Antibody Fv variants against an excisionase-family DNA-binding domain

The site posed a problem of mixed chemistry: a binder had to cover hydrophobic side chains on helices and loops while accommodating the charged and polar groups among them. The target was an excisionase-family DNA-binding domain from Eubacteriales, and the binder was an antibody Fv. All structures and binding effects were calculated, with none measured in an experiment.

Target sequence: MSIEAKVKELNGGTVKKKSYTVEEVTQILGVIRQTVYKLIDSGCFKAVKVDKGYRIVKSSFDKWLDNE

Starting Fv: VH: QVQLVQSGAEVKKPGSSVKVSCKASGGTLSNRTVSWVRQAPGQGLEWMGWIFAVVGSTNYAQKFQGRVIITADESSNTAYMELNSLKSEDTAVYYCAKPDFRYRSSDYSPYIEGPDIWGQGTMVTVSS VL: DIVLTQTPLSLPVSLGDQASISCRSSQSLVDIFGYNSLHWYLQKPGQSPKLLIYKASNRESGVPDRFSGSGSGTDFTLKISRVEAEDLGVYFCSQVSDDGIQTFGAGTKLELK

A model of the two together, with the target as the first chain:
Amino acid sequence: MSIEAKVKELNGGTVKKKSYTVEEVTQILGVIRQTVYKLIDSGCFKAVKVDKGYRIVKSSFDKWLDNE
Amino acid sequence: QVQLVQSGAEVKKPGSSVKVSCKASGGTLSNRTVSWVRQAPGQGLEWMGWIFAVVGSTNYAQKFQGRVIITADESSNTAYMELNSLKSEDTAVYYCAKPDFRYRSSDYSPYIEGPDIWGQGTMVTVSS
Amino acid sequence: DIVLTQTPLSLPVSLGDQASISCRSSQSLVDIFGYNSLHWYLQKPGQSPKLLIYKASNRESGVPDRFSGSGSGTDFTLKISRVEAEDLGVYFCSQVSDDGIQTFGAGTKLELK
Repeated sequence: MSIEAKVKELNGGTVKKKSYTVEEVTQILGVIRQTVYKLIDSGCFKAVKVDKGYRIVKSSFDKWLDNE
Repeated sequence: QVQLVQSGAEVKKPGSSVKVSCKASGGTLSNRTVSWVRQAPGQGLEWMGWIFAVVGSTNYAQKFQGRVIITADESSNTAYMELNSLKSEDTAVYYCAKPDFRYRSSDYSPYIEGPDIWGQGTMVTVSS
Repeated sequence: DIVLTQTPLSLPVSLGDQASISCRSSQSLVDIFGYNSLHWYLQKPGQSPKLLIYKASNRESGVPDRFSGSGSGTDFTLKISRVEAEDLGVYFCSQVSDDGIQTFGAGTKLELK
């Protein structure tokens, strides 16, 4: 067992999620990609453009979703 | 508690249109889908489409594409479903419905993306 | 569109019986988070549908623990351990696809023998 594998096992094995993909947001909201792009364009929550799409900032999206 | 209150029953002639309203109280329509689902007498549930009000985004069932228009007015917290070119087969109870879960996504808590809160229904009768 | 096939369509019972309702999907309902995106509703006579079970196995607030949901992928089951009079009505399974399209099963009428 490598030192890296042992450290991961002791820490519970996961990296804390900090962003969503567009596909993940479609699943959460029950919508289509077009809707998510419109939400990003209107500034409902923070997103960063990357090579082939967006990474939606999890803390921003969750705050927006919970703020009914 | 969130409630959806719909407009009253309607009787329509074939070829006309109907517009049913759905007003939310105790919560907002803005950041969830609002779905319209109908039920013909003695029949099952049939999804018609949804709107995501904050951006006016809609998705319609193929069967109703070109006949249905779903809209929302955020200032009155009200969604609308308009069905055009009515036929006797459109006789049904029409429901609006929305999700009402609060999510805690840091731990991937279960959520529902579909209806949780339903309006009382609106009977639309299309008589020849 | 994803087809949901419920069996049986009519389920006659006596009060106190165990009841079991099946919903089979034409495609896997496992979402990208690993949840089974299959939900159960009860519509009592003259009423709107009410959510019972979400994500295959999670009871909505206020739903008695005699209701349980199980299954994964394409095969799902709703069980009622001891049927009470207030449980009578029509049960629907439902899903929302990746294309944002909702479909329902045809319904299972739970009724007294």

Residues were numbered sequentially along each chain, and those of the binder are marked heavy or light. Each variant was made from, and compared with, the incumbent, the best design up to that point.

1. Heavy Arg32Gly removed a CDR-H1 side chain that lay against target Leu65, hydrogen-bonded to its backbone and formed a salt bridge with target Glu68. The variant gave a large loss in predicted affinity. It could not be placed reliably on the target, so its contacts were unknown. Losing those polar links, and perhaps loosening the loop, was the likely cost. The starting design remained the incumbent.

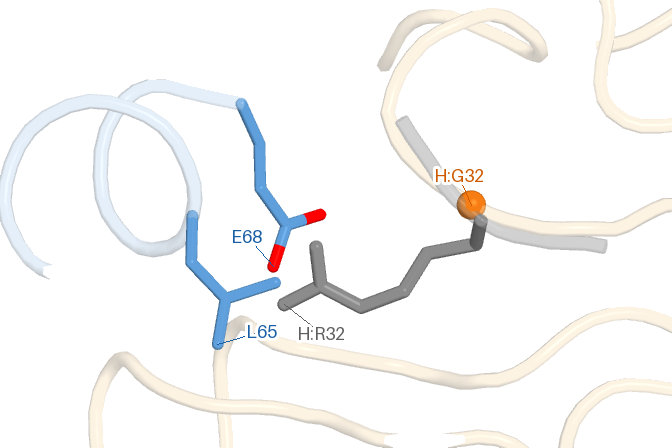
Heavy Arg32Gly, overlaid on the earlier complex, with the old side chain gray, the new residue orange and target Leu65 and Glu68 blue. The close-ups each come from a single predicted structure, whose polar contacts are dashed; only those that persist from model to model count as bonds in the text.

2. Heavy Glu113Ser shortened an acidic CDR-H3 residue that rested on target Gly30. Our model estimated that the mutation boosted binding. The serine only grazed target Gln27, Ile28, Leu29 and Gly30, so the benefit probably came from removing a carboxylate that was partly shielded from water and had no charged partner. This variant became the incumbent.

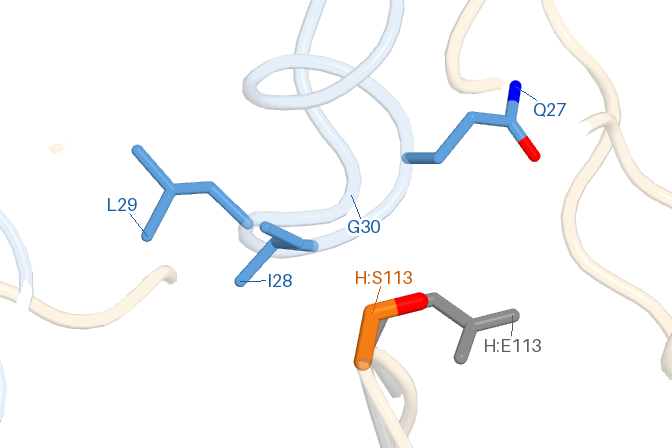
Heavy Glu113Ser with target Gln27, Ile28, Leu29 and Gly30.

3. Heavy Tyr111Leu replaced a CDR-H3 ring that leaned on target Ile28. The binder was predicted to bind the target about as before. Leucine kept the Ile28 contact, suggesting that an aliphatic surface served there as well as an aromatic one. The incumbent retained tyrosine.

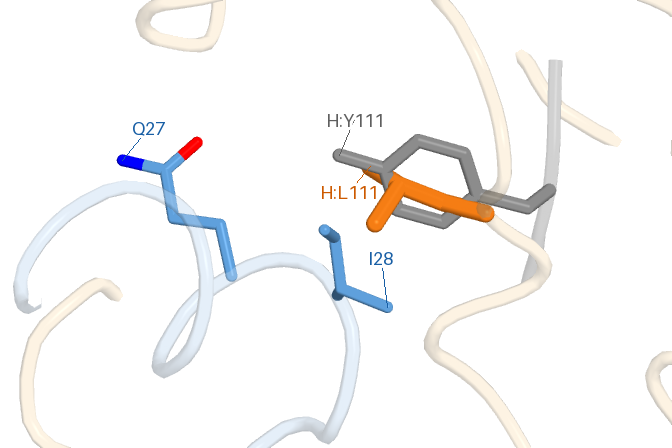
Heavy Tyr111Leu beside target Gln27 and Ile28.

4. Heavy Val55Arg put a long, positive side chain in CDR-H2, where valine had touched target Lys38 and Leu39. Carrying it, the binder was severely impaired in modelled binding relative to the incumbent. Arginine left both partners to contact and hydrogen-bond with target Ser42, and heavy Val54 lost target Cys44. The new bond apparently could not replace compact nonpolar packing, and the nearby lysine may have added repulsion. Valine stayed.

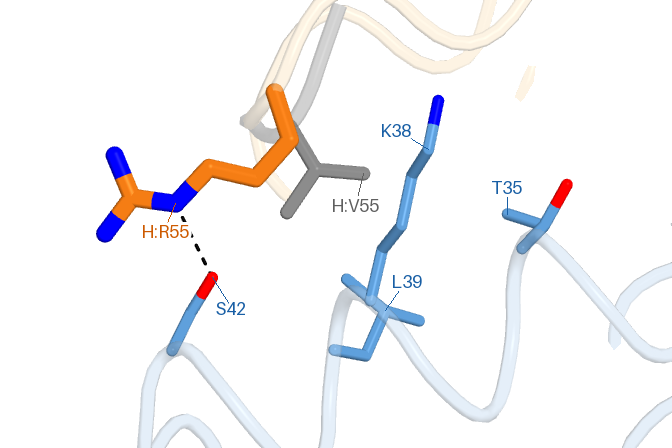
Heavy Val55Arg with target Thr35, Lys38, Leu39 and Ser42.

5. Heavy Asn31Arg changed a CDR-H1 residue that sat against target Trp64 and hydrogen-bonded to the backbone of target Trp64 and Leu65. When it was introduced into the incumbent, predicted binding held steady. Arginine kept the Trp64 interactions and traded the Leu65 bond for contact and a backbone bond with target Asn67, plausibly an even exchange. Heavy Val54 again lost target Cys44, so that loss alone was unlikely to explain variant 4. The mutation was not kept.

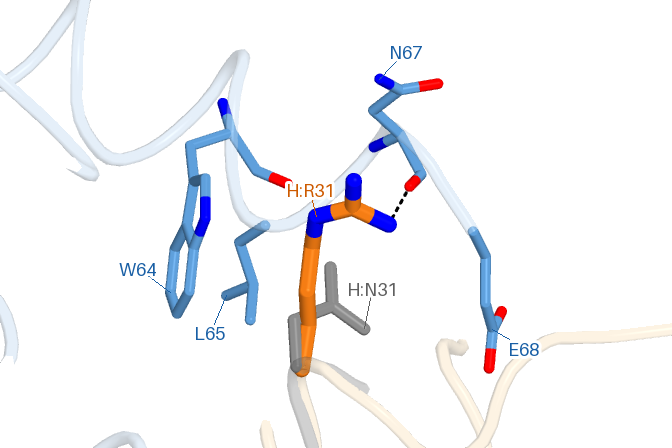
Heavy Asn31Arg with target Trp64, Leu65, Asn67 and Glu68.

6. Heavy Ser105His enlarged a CDR-H3 residue that had only brushed target Lys58. The result was approximate parity in predicted affinity. Histidine found no consistent partner on the target, as might be expected at a peripheral position that contributed little with either side chain. The incumbent stood.

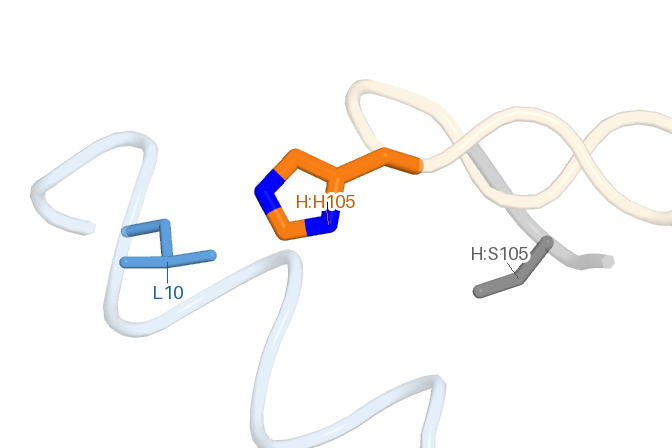
Heavy Ser105His near target Leu10, with the earlier binder overlaid on the new complex.

7. Light Gly100Phe added a ring to CDR-L3, where glycine had made faint contact with target Gly30 and Ile32. Our model estimated that this diminished binding. Phenylalanine spread across target Thr26, Gln27, Gly30, Val31 and Ile32, but light Asp98 lost its hydrogen bond to target Gln27. The bulk may have distorted the loop at a cost greater than the added packing could repay. Glycine was retained.

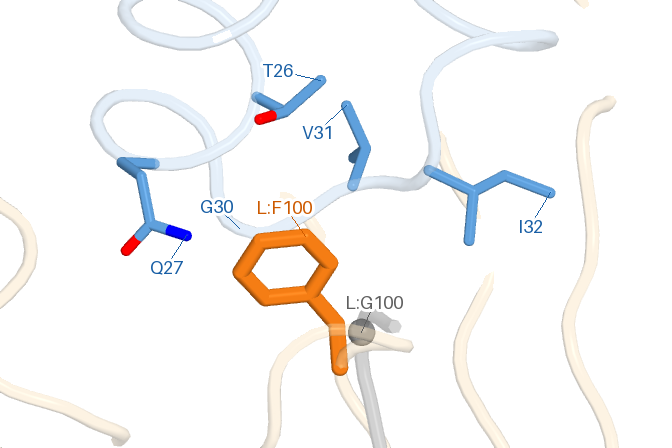
Light Gly100Phe with target Thr26, Gln27, Gly30, Val31 and Ile32.

8. Heavy Val55Tyr placed an aromatic side chain where valine met target Lys38 and Leu39. The binder was now expected to bind the target far less readily. Tyrosine reached only Lys38, while heavy Val54 lost target Cys44 and heavy Ser57 lost its packing against target Thr35. Since neutral tyrosine and charged arginine both gave up Leu39, excess size seemed the common problem. The variant was discarded.

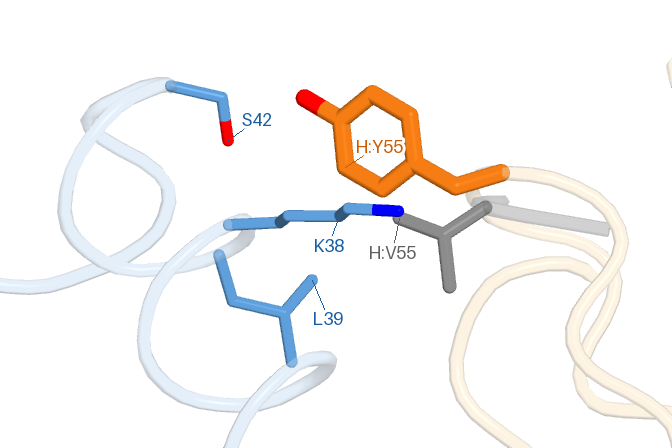
Heavy Val55Tyr with target Lys38, Leu39 and Ser42, the earlier binder overlaid on the new complex.

9. Heavy Phe52Trp enlarged the CDR-H2 ring nestled among target Leu29, Val31, Thr35, Leu39 and Trp64. With this mutation, computed binding was greatly impaired relative to the incumbent. Tryptophan touched the same residues, but heavy Asn31 lost its contact and backbone bond with target Trp64, and heavy Trp50 lost target Ile32. The indole probably overfilled the space and pushed its neighbours off the target. Phenylalanine stayed.

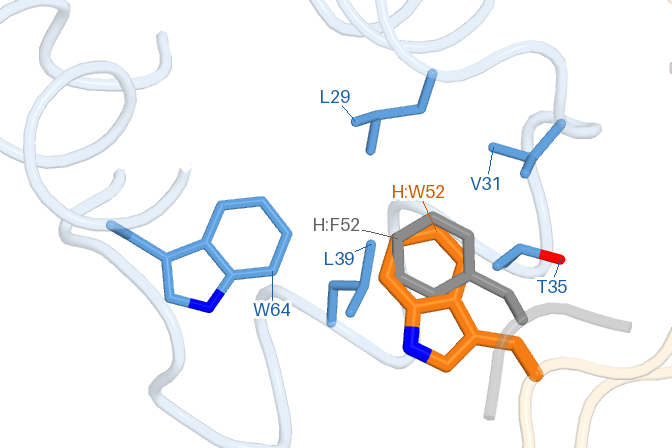
Heavy Phe52Trp among target Leu29, Val31, Thr35, Leu39 and Trp64.

10. Light Phe33Asn substituted a small amide for the CDR-L1 ring that covered target Glu24 and Ile28. On its introduction, predicted binding declined. Asparagine merely skimmed target Glu24 and Gln27. Elsewhere, heavy Tyr108 gained a backbone hydrogen bond with target Lys58, and heavy Trp50 lost target Ile32. Reduced hydrophobic cover over Ile28 was a likely cause, and the mutation was dropped.

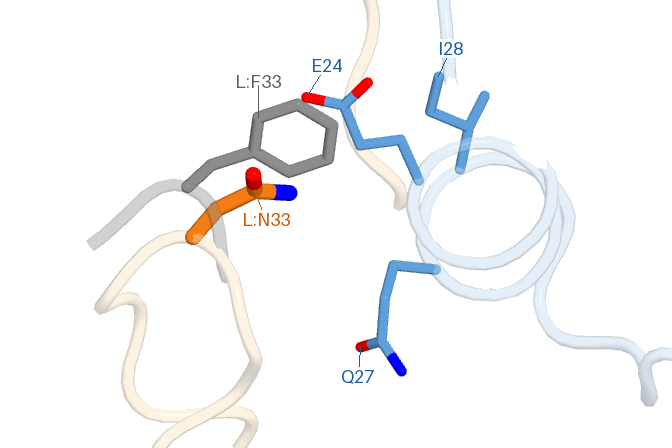
Light Phe33Asn beside target Glu24, Gln27 and Ile28.

11. Light Asp99Gly removed an acidic CDR-L3 side chain that had only marginal contact with target Ile32. The variant gave a gain in predicted affinity. Glycine lay just within reach of target Gly30, Val31 and Ile32, too lightly for contacts to explain the result. Shedding an unpaired charge beside this nonpolar loop, or freeing the backbone, may have helped. The incumbent became heavy Glu113Ser/light Asp99Gly.

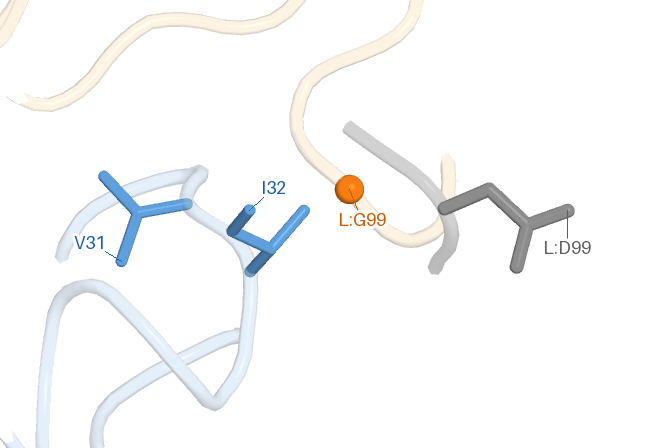
Light Asp99Gly with target Val31 and Ile32, the earlier binder overlaid on the new complex.

12. Heavy Ser57Lys lengthened a CDR-H2 residue that both touched and hydrogen-bonded to target Thr35. Our model estimated that it sharply diminished binding. Lysine lay along target Thr35 and Lys38 without the hydrogen bond, and heavy Trp50 lost target Ile32. New contacts joined heavy Arg32 to target Glu68 and heavy Pro110 to target Tyr20, and heavy Tyr108 gained a backbone bond with target Lys58. These apparently could not offset the losses and a positive charge beside Lys38. Serine was retained.

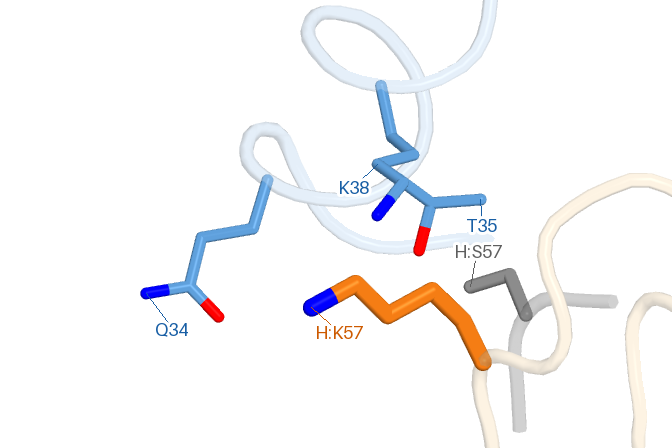
Heavy Ser57Lys with target Gln34, Thr35 and Lys38.

13. Heavy Pro110Leu replaced a CDR-H3 proline that rested against target Ile28 and Leu65. Carrying it, the binder was essentially unchanged in modelled binding. Leucine made no lasting contact with the target, so the proline's packing was either worth little or compensated in a way the contacts did not reveal. The incumbent kept proline.

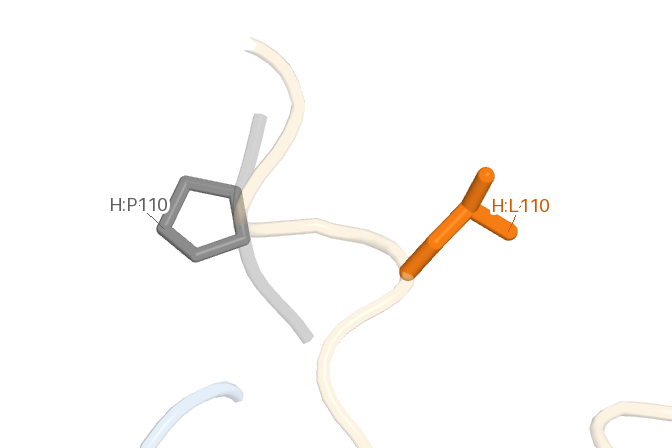
Heavy Pro110Leu, with the earlier binder overlaid on the new complex and no target residue near enough to draw.

14. Heavy Arg32Phe put a ring in place of the arginine that bonded to the backbone of target Leu65 and paired with target Glu68. The binder was predicted to bind the target less readily. Phenylalanine touched Glu68 but made neither polar interaction. Heavy Thr28 also lost target Glu68, and heavy Asn31 lost its bond to target Leu65. Together with variant 1, this suggested that bulk could not fully replace arginine's charge and hydrogen bonding. Arginine stayed.

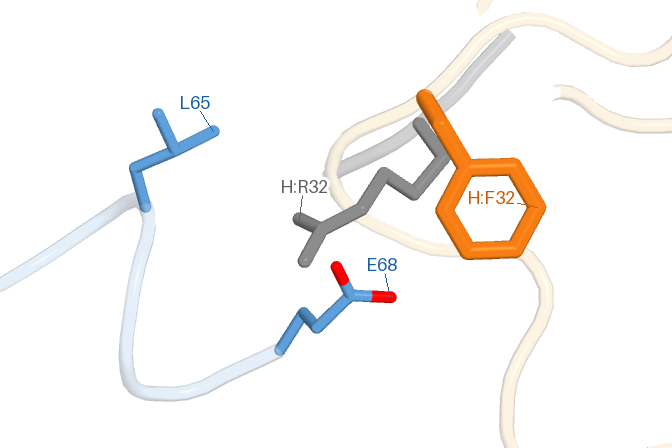
Heavy Arg32Phe beside target Leu65 and Glu68.

15. Heavy Val54Leu extended a CDR-H2 side chain that had scarcely reached target Leu39 and Cys44. When it was introduced into the incumbent, computed binding held steady. Leucine settled more firmly against both residues, and the contacts did not explain why this brought no benefit. The mutation was not carried forward.

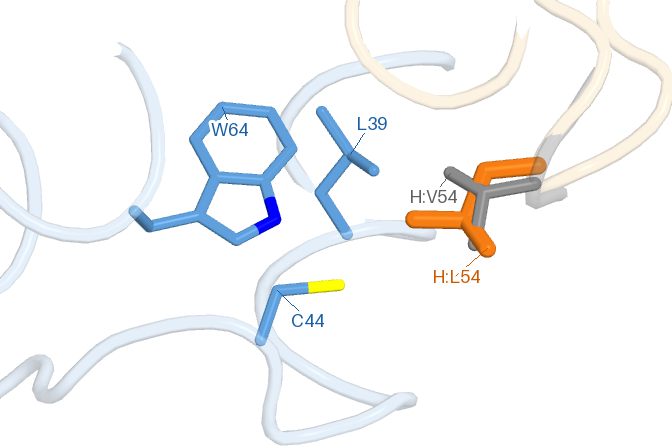
Heavy Val54Leu with target Leu39, Cys44 and Trp64.

16. Heavy Asn31Phe replaced the amide that contacted target Trp64 and bonded to the backbone of target Trp64 and Leu65. Predicted affinity was roughly at parity. Phenylalanine stayed against Trp64 without those hydrogen bonds, while heavy Arg32 gained packing against target Glu68. Asparagine, arginine and phenylalanine all preserved the Trp64 contact, which may have mattered more than the bonds. The incumbent stood.

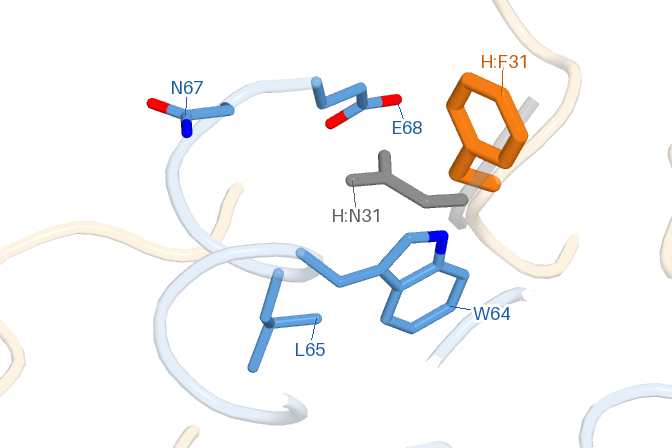
Heavy Asn31Phe with target Trp64, Leu65, Asn67 and Glu68.

The best design overall was heavy Glu113Ser/light Asp99Gly. It was predicted to bind better than the starting Fv, and its interface was modelled with confidence.

Final Fv: VH: QVQLVQSGAEVKKPGSSVKVSCKASGGTLSNRTVSWVRQAPGQGLEWMGWIFAVVGSTNYAQKFQGRVIITADESSNTAYMELNSLKSEDTAVYYCAKPDFRYRSSDYSPYISGPDIWGQGTMVTVSS VL: DIVLTQTPLSLPVSLGDQASISCRSSQSLVDIFGYNSLHWYLQKPGQSPKLLIYKASNRESGVPDRFSGSGSGTDFTLKISRVEAEDLGVYFCSQVSDGGIQTFGAGTKLELK

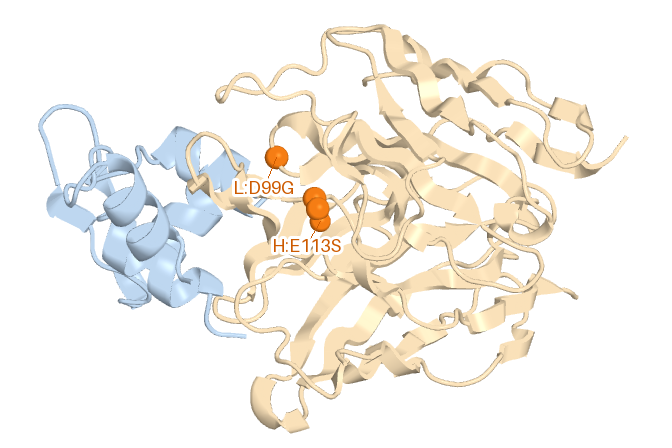
The whole final complex, with the target pale blue, the binder pale orange and heavy Glu113Ser/light Asp99Gly marked by orange spheres.

The predictions favored a closely fitted CDR-H2: phenylalanine at heavy 52 among target Leu29, Val31, Leu39 and Trp64, a compact hydrophobic residue at heavy 55 against target Leu39, and a small hydrogen-bonding residue at heavy 57 for target Thr35. Every larger replacement tried at these positions brought a large predicted loss. They also favored arginine at heavy 32, to engage target Leu65 and Glu68, and a hydrophobic ring at light 33 over target Ile28.

Heavy positions 31, 54, 105, 110 and 111 tolerated the substitutions tried. Other contacts in the final model went untested by direct mutation, including heavy Phe101 against target Ile28, Leu29 and Leu65, the salt bridge from heavy Lys98 to target Glu68, and the like charge of heavy Asp100 near that same glutamate.

Beside the target loop from Gly30 to Ile32, the predictions favored small, uncharged residues: serine at heavy 113 and glycine at light 99 and 100. They argued against unpaired acids facing that loop, long side chains at heavy 55 and 57 near target Lys38, and bulk that added contacts at the expense of a neighbour's hydrogen bond.